The starting design was a 114-residue nanobody, set against a pyridoxamine 5'-phosphate oxidase N-terminal domain-containing protein from Actinomycetes.

Target: MTLSTREREQFLAEPHIGALSVVERPDRAPLTVPIWYQYTPGGELWVRTGPDSRKARAIRSAGRFSLMVQRTEPTVRYVSVEGPVTRTAPDSHELSWEMAARYLPEDQVAAFVEYDRTRLGEHFVLYMRPEHWVAADLGSF

Starting nanobody: QVQLVESGGGLVQVGGSLRLSCVVSGSSSNLLVIGWYRQAPGKRREMVADIIIFGRAYYAGSVKGRFTISRDNAKKTSYLQMNNVKPEDTGVYYCRLLNSSDYWGQGTQVTVSS

In silico complex, binder last:
């Protein structure tokens, strides 16, 4: 079943673990990795990553990436979106907190943000404009 | 009540291997960061390794390449595989959970003999 524009945007706005895909080399299948992302309906999708990460280098070279999310209950549903990177921004405590609060229990957010700051290295933010969508609901299996 | 129970400590010869386990009970939420610390007699407790819920690990330089931290989220358990142990690895090994609060186990003794 095809999802309406509202349905696919609302599903992407939910905090699913994203599968990010980006062409790294023209003779290879895309690099695909799990990632946290933020999305508000009608807006841009953004991710945090390290500036020298493999995914960041591939995205800089390709200028675009795709992100797919899915669920299996109550029905099997997926949404995939791809588009160009429109801008980058420096990371901040506020952006780090917003992303963590989306995926973690409220009482773990502060601990994660501090761990990220001290252990996981520097980050920056990539914004992508959703241009091309593939989405379906496959029903209950 | 959150409890951390270490096991697997004991006597090991230089160059040998030992595997420590830490089982976390009493937490209803997923375990955010599990770590291993150690304390030698007369020294401060030092970080050995930690691992965040997504499996990314961080190691003290003195153990990198010799120790491996892992976690089984379904069992709420962390493991510390200690390979090629050295006399300076002797100490009490403590499991640490960083969630909303900071929790510690009672420790397990590791003694490296020549």
């Amino acid at each position: 079943m095809t999802l309406s524009t509202r349905e696919r945007e609302q599903f992407l706005a939910e905090p699913h673990i994203g599968a990010l895909s980006v062409v790294e080399r023209p003779d290879r299948a895309p690099l695909t990795v799990p990632i946290w992302y933020q999305y508000t309906p009608g807006g841009e999708l953004w991710v945090r990553t390290g500036p020298d990460s493999r995914k960041a280098r591939a995205i800089r070279s390709a200028g675009r990436f795709s992100l797919m999310v899915q669920r299996t209950e109550p029905t099997v549903r997926y949404v995939s979106v791809e588009g160009p990177v429109t801008r980058t921004a420096p990371d901040s405590h506020e952006l780090s907190w917003e992303m963590a609060a989306r995926y973690l229990p409220e009482d773990q957010v502060a601990a994660f943000v501090e761990y990220d700051r001290t252990r996981l290295g520097e980050h920056f933010v990539l914004y992508m404009r959703p241009e091309h969508w593939v989405a379906a609901d496959l029903g209950s299996f | 009540q959150v409890q951390l129970v270490e096991s697997g400590g004991g006597l090991v010869q230089v160059g040998g291997s030992l595997r420590l386990s830490c089982v976390v009970s009493g937490s209803s939420s997923n375990l955010l960061v599990i770590g291993w610390y150690r304390q030698a007699p007369g020294k401060r407790r030092e970080m050995v390794a930690d691992i965040i819920i997504f499996g990314r690990a961080y190691y003290a330089g003195s153990v990198k390449g010799r120790f491996t931290i892992s976690r089984d989220n379904a069992k709420k358990t962390s493991y510390l595989q200690m390979n090629n142990v050295k006399p300076e690895d002797t100490g009490v090994y403590y499991c640490r959970l960083l969630n909303s609060s900071d929790y510690w186990g009672q420790g397990t003794q590791v003694t490296v003999s020549s």

Numbering runs sequentially along each chain. The nanobody's three binding loops, the CDRs, gathered around a helical stretch of the target from Asp107 to Arg119, while Phe54 of CDR2 reached over to the target's Trp36. All structures and outcomes here are computed, so the binding effects may not hold in reality. Each candidate was built on the best design so far, the incumbent, and compared with it.

The first candidate, N30D with I52T, ranked far worse and gave no reliable pose. The binder's Asn30 had made a backbone hydrogen bond to the target's Gln108, and Ile52 had rested against the target's Phe112 and Tyr115. Threonine, smaller and more polar, may have covered those rings poorly.

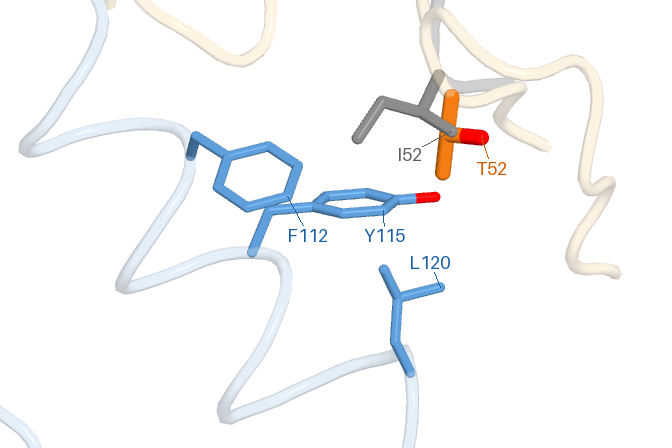
I52T overlaid on the earlier pose near Phe112, Tyr115 and Leu120, with the old side chain gray, the new one orange and target residues blue. These views use one predicted model apiece and draw its polar contacts as dashes; some don't hold up in repeat predictions, and the text doesn't count them.

F54M with L98E also ranked far worse, leaving the pose uncertain. Phe54 had lain against the target's Trp36, and Leu98 of CDR3 against its Ala111. Putting a charge beside that alanine's methyl group was plausibly costly, though methionine could share the blame.

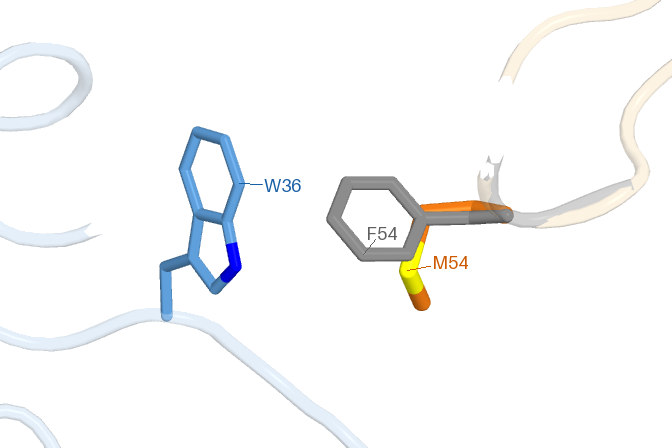
F54M overlaid on the earlier pose beside the target's Trp36.

N99L with D102T, both in CDR3, ranked better and became the incumbent. Asn99 had only grazed the target's Gln108 and Ala111, whereas leucine settled against Gln108. Position 102 made no steady contact either way. The pose shifted, bringing the binder's Val33, Ile52 and Ile53 against the target's Phe112, Leu120 and Trp36, respectively. Asn30 lost its hydrogen bond, and Leu32 left Gln108 and Ala111. The new nonpolar packing may have outweighed those losses.

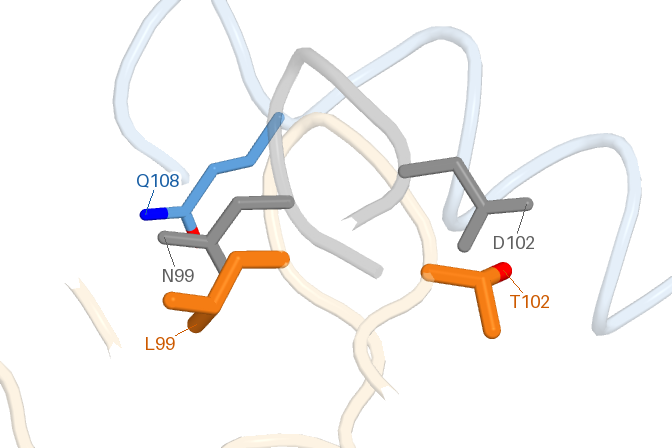
N99L and D102T with the target's Gln108.

V33W with F54Y ranked far worse, without a dependable pose. Val33 of CDR1 had sat against the target's Phe112 and Tyr115, where tryptophan may have been too bulky. Tyrosine also brought a hydroxyl to the largely nonpolar patch that Phe54 now occupied, formed by the target's Ile17, Pro34, Ile35 and Trp36.

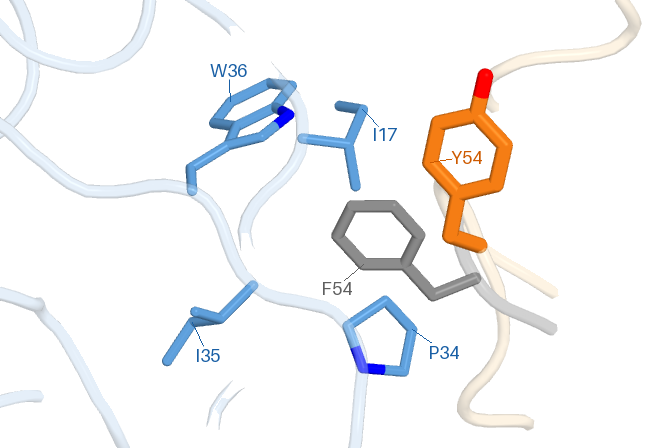
F54Y overlaid on the earlier pose among the target's Ile17, Pro34, Ile35 and Trp36.

Pairing Y58F with L98G produced a candidate that ranked far worse and could not be placed confidently. Tyr58 of CDR2 had touched the target's Leu120, and Leu98 its Ala111 and Tyr115. Tyr58 lost only a hydroxyl, so removing the whole leucine side chain seemed the likelier cause.

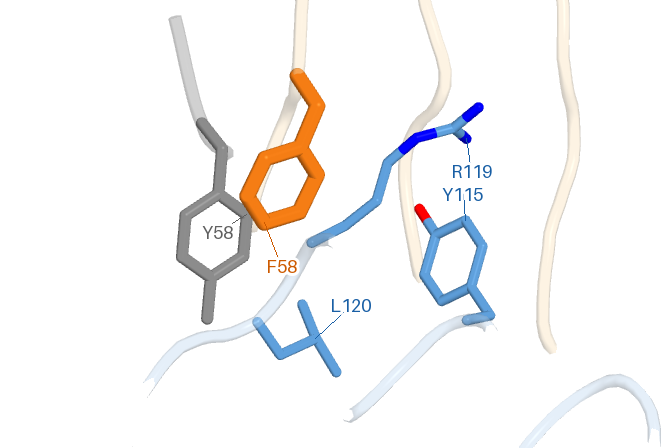
Y58F near the target's Tyr115, Arg119 and Leu120.

The CDR1 substitutions L32M and V33A ranked far worse, again with an uncertain pose. Leu32 had nestled against the target's Leu104 and Phe112, and Val33 against Phe112 and Tyr115. Replacing both branched side chains probably disturbed the fit around Phe112.

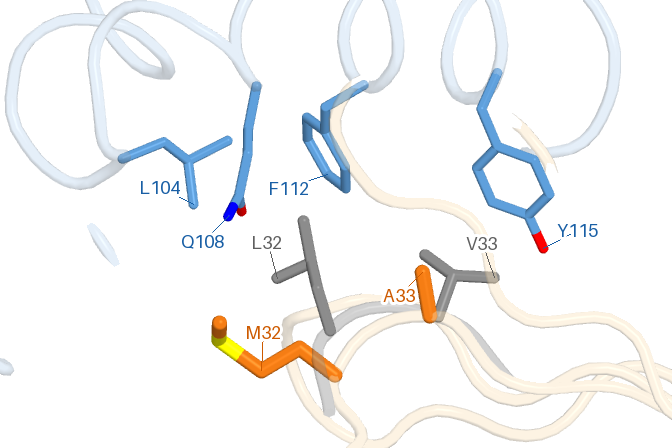
L32M and V33A overlaid on the earlier pose by the target's Leu104, Gln108, Phe112 and Tyr115.

F54L with R56E ranked better, and both were carried forward. Leucine kept phenylalanine's contacts with the target's Ile17, Pro34, Ile35 and Trp36, so that patch did not require a ring. Neither arginine nor glutamate at 56 made steady contact, and the binder's Ile52 slipped off the target's Leu120. The contacts did not explain the gain.

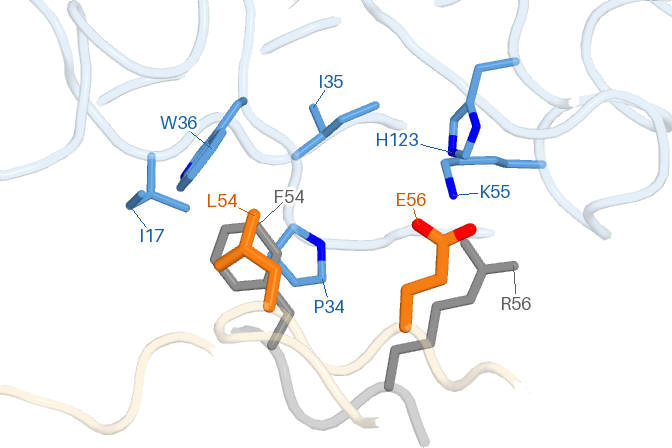
F54L and R56E with the target's Ile17, Pro34, Ile35, Trp36, Lys55 and His123.

L99F with S100T ranked worse. Leu99 was by now only brushing the target's Gln108 and Ala111, and phenylalanine leaned on Gln108. Threonine kept serine's contact with the target's Asp107. Nothing obvious was lost, leaving the drop unexplained.

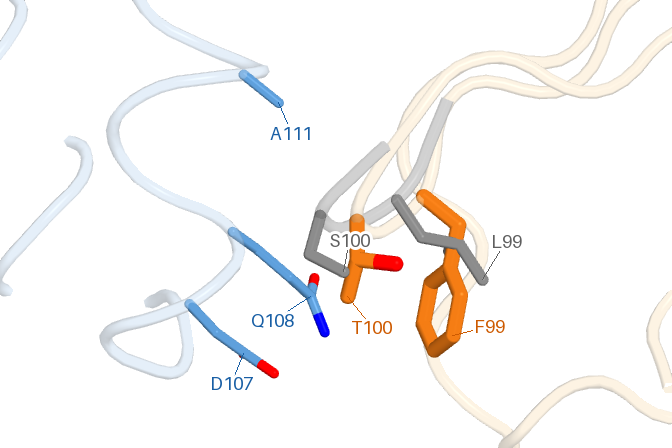
L99F and S100T beside the target's Asp107, Gln108 and Ala111.

A candidate carrying L32F and L54D ranked far worse and had no convincing pose. Leu32 had fitted against the target's Leu104, Gln108 and Phe112, which a ring might crowd. Aspartate put a charge where Leu54 had met the nonpolar patch around the target's Trp36, probably a poor exchange.

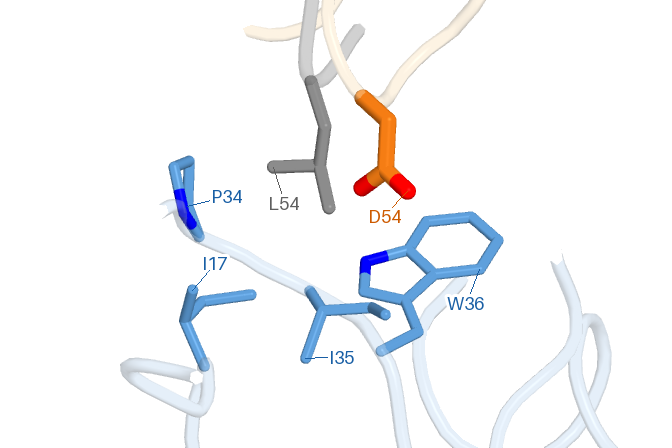
L54D overlaid on the earlier pose among the target's Ile17, Pro34, Ile35 and Trp36.

V33M with L98E ranked far worse, with no trustworthy pose. Val33 and Leu98 had both touched the target's Tyr115, along with its Phe112 and Ala111, respectively. A longer chain and a carboxylate may each have upset this hydrophobic cluster.

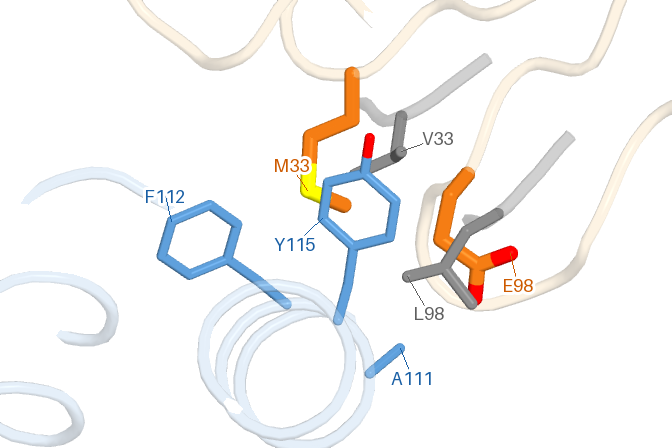
V33M and L98E near the target's Ala111, Phe112 and Tyr115.

Combined, D50M and S100L ranked far worse and left the placement in doubt. Asp50 of CDR2 had pressed against the target's Tyr115 and hydrogen-bonded to it, a bond methionine is poorly equipped to replace. Leucine also put a greasy group where Ser100 had met the target's charged Asp107.

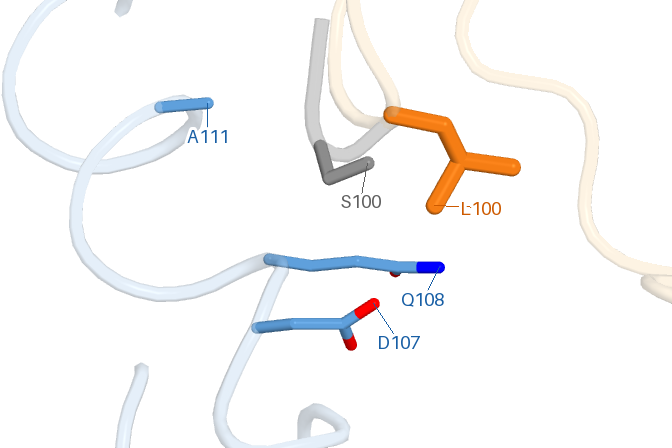
S100L overlaid on the earlier pose by the target's Asp107, Gln108 and Ala111.

V33Y with Y58F likewise ranked far worse, lacking a credible pose. Tyr58 had only skimmed the target's Tyr115 and His123, while Val33 lay directly against Phe112 and Tyr115. That cast more suspicion on the large ring at 33, although Y58F was never tested alone.

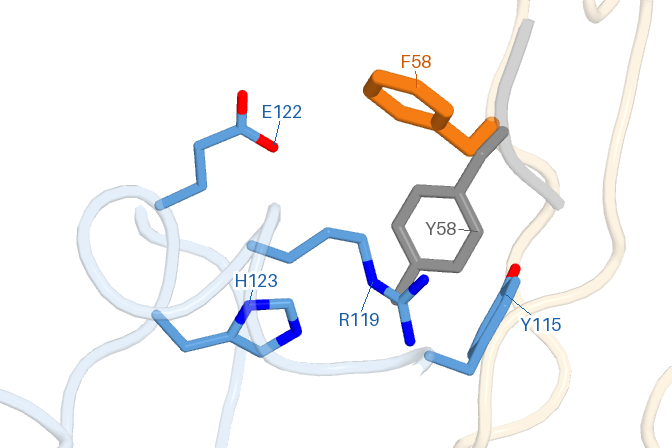
Y58F overlaid on the earlier pose near the target's Tyr115, Arg119, Glu122 and His123.

L98I with S100T ranked about the same, and the incumbent stayed. Isoleucine preserved leucine's contacts with the target's Ala111 and Tyr115, threonine stayed against its Asp107, and the binder's Leu99 regained Gln108. Similar size and chemistry apparently sufficed. This also hinted that L99F lay behind the earlier drop with S100T.

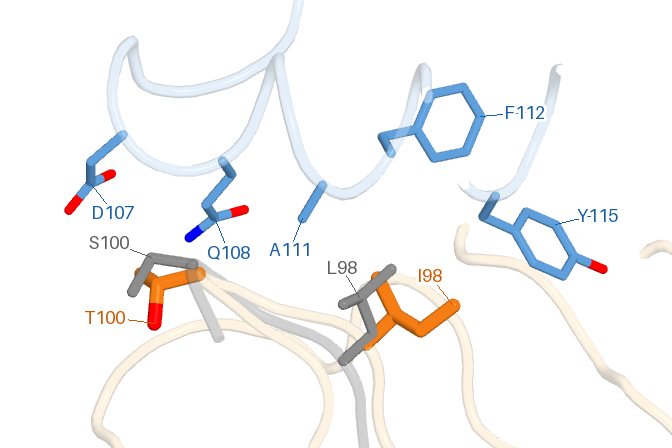
L98I and S100T with the target's Asp107, Gln108, Ala111, Phe112 and Tyr115.

L32Q with D50N ranked far worse, and no clear pose emerged. Glutamine made a polar residue of the leucine facing the target's Leu104, Gln108 and Phe112. Asparagine kept Asp50's shape but dropped its charge, possibly weakening the hydrogen bond to the target's Tyr115.

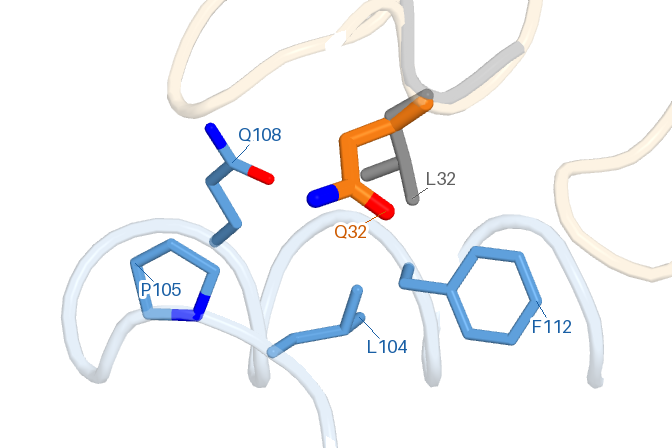
L32Q overlaid on the earlier pose by the target's Leu104, Pro105, Gln108 and Phe112.

With L32S and L98M, the candidate ranked far worse and its pose was unreliable. Serine was probably too small and polar to replace Leu32 against the target's Leu104 and Phe112. Methionine remained nonpolar but lacked the branched shape that Leu98 had offered the target's Ala111 and Tyr115.

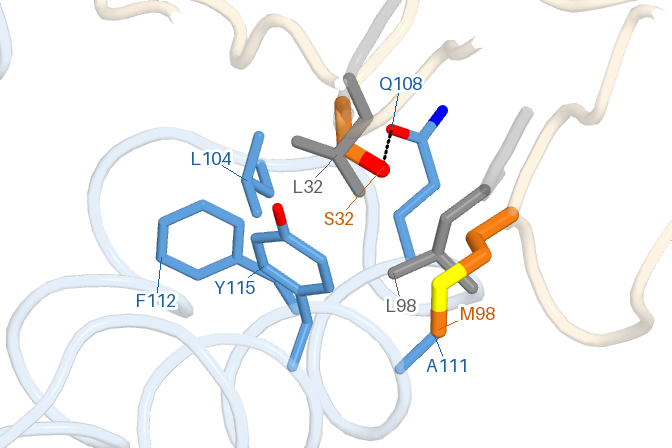
L32S and L98M near the target's Leu104, Gln108, Ala111, Phe112 and Tyr115.

A57T with Y58V ranked better and took over as incumbent. Position 57 had no steady contact before or after. Tyr58 had grazed the target's Tyr115 and His123, and valine just as lightly touched Tyr115, Arg119 and Leu120. The binder's Ile52, however, gained packing against the target's Phe112 and Leu120, so the pair may have helped CDR2 settle.

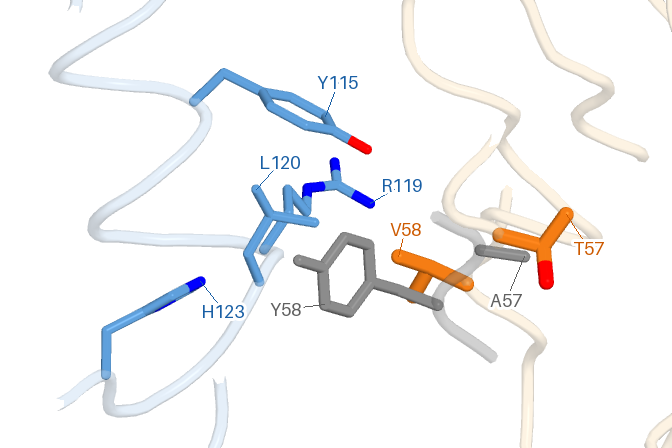
A57T and Y58V near the target's Tyr115, Arg119, Leu120 and His123.

I52V with L98F ranked far worse. The shorter valine kept Ile52's contacts with the target's Phe112 and Leu120 but lost Tyr115, while phenylalanine still met Ala111 and Tyr115. The binder's Asp50 gained a salt bridge to the target's Arg119, but the binder's Arg96 also came close to that positive charge. Looser packing and repulsion may both have contributed.

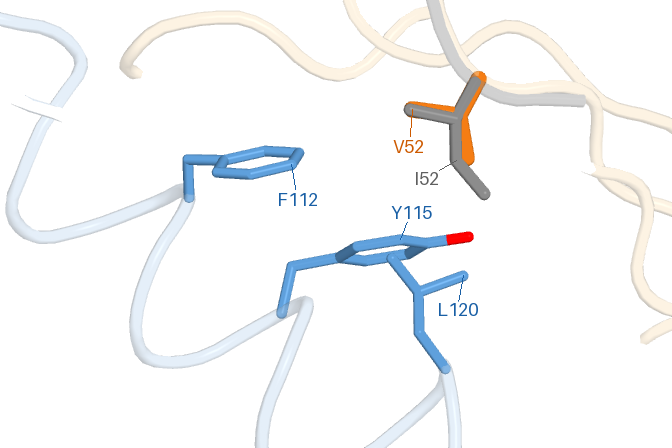
I52V beside the target's Phe112, Tyr115 and Leu120.

The best design overall carried F54L, R56E, A57T, Y58V, N99L and D102T. It ranked far better than the start, with a confidently predicted interface.

Final nanobody: QVQLVESGGGLVQVGGSLRLSCVVSGSSSNLLVIGWYRQAPGKRREMVADIIILGETVYAGSVKGRFTISRDNAKKTSYLQMNNVKPEDTGVYYCRLLLSSTYWGQGTQVTVSS

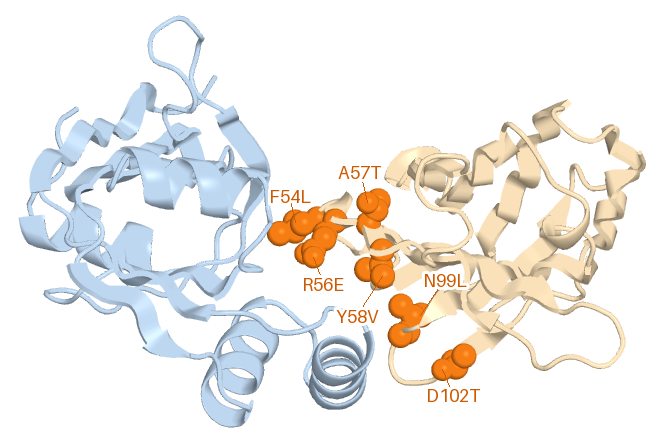
The final complex, with the target pale blue, the binder pale orange and side chains changed from the start as orange spheres.

For this target, the predictions favored branched, nonpolar side chains around its Leu104, Ala111, Phe112, Tyr115 and Leu120. The binder supplied them through Leu32, Val33, Ile52 and Leu98, with isoleucine tolerated at 98. Its Leu54 covered the patch at the target's Trp36, and Leu99 met Gln108. Polar residues completed the modelled interface: the binder's Asp50, Ser29 and framework Tyr37 hydrogen-bonded to the target's Tyr115, Gln108 and Arg119, respectively, and the small Ser100 sat against Asp107.

The predictions disfavored candidates that shrank or enlarged the side chains at binder positions 32, 33, 52 and 98, put charged or polar groups on the nonpolar patches, or replaced Asp50. Because substitutions always came in pairs, these are patterns rather than verdicts on single residues. The favored route was to preserve that core and adjust the loop positions around it.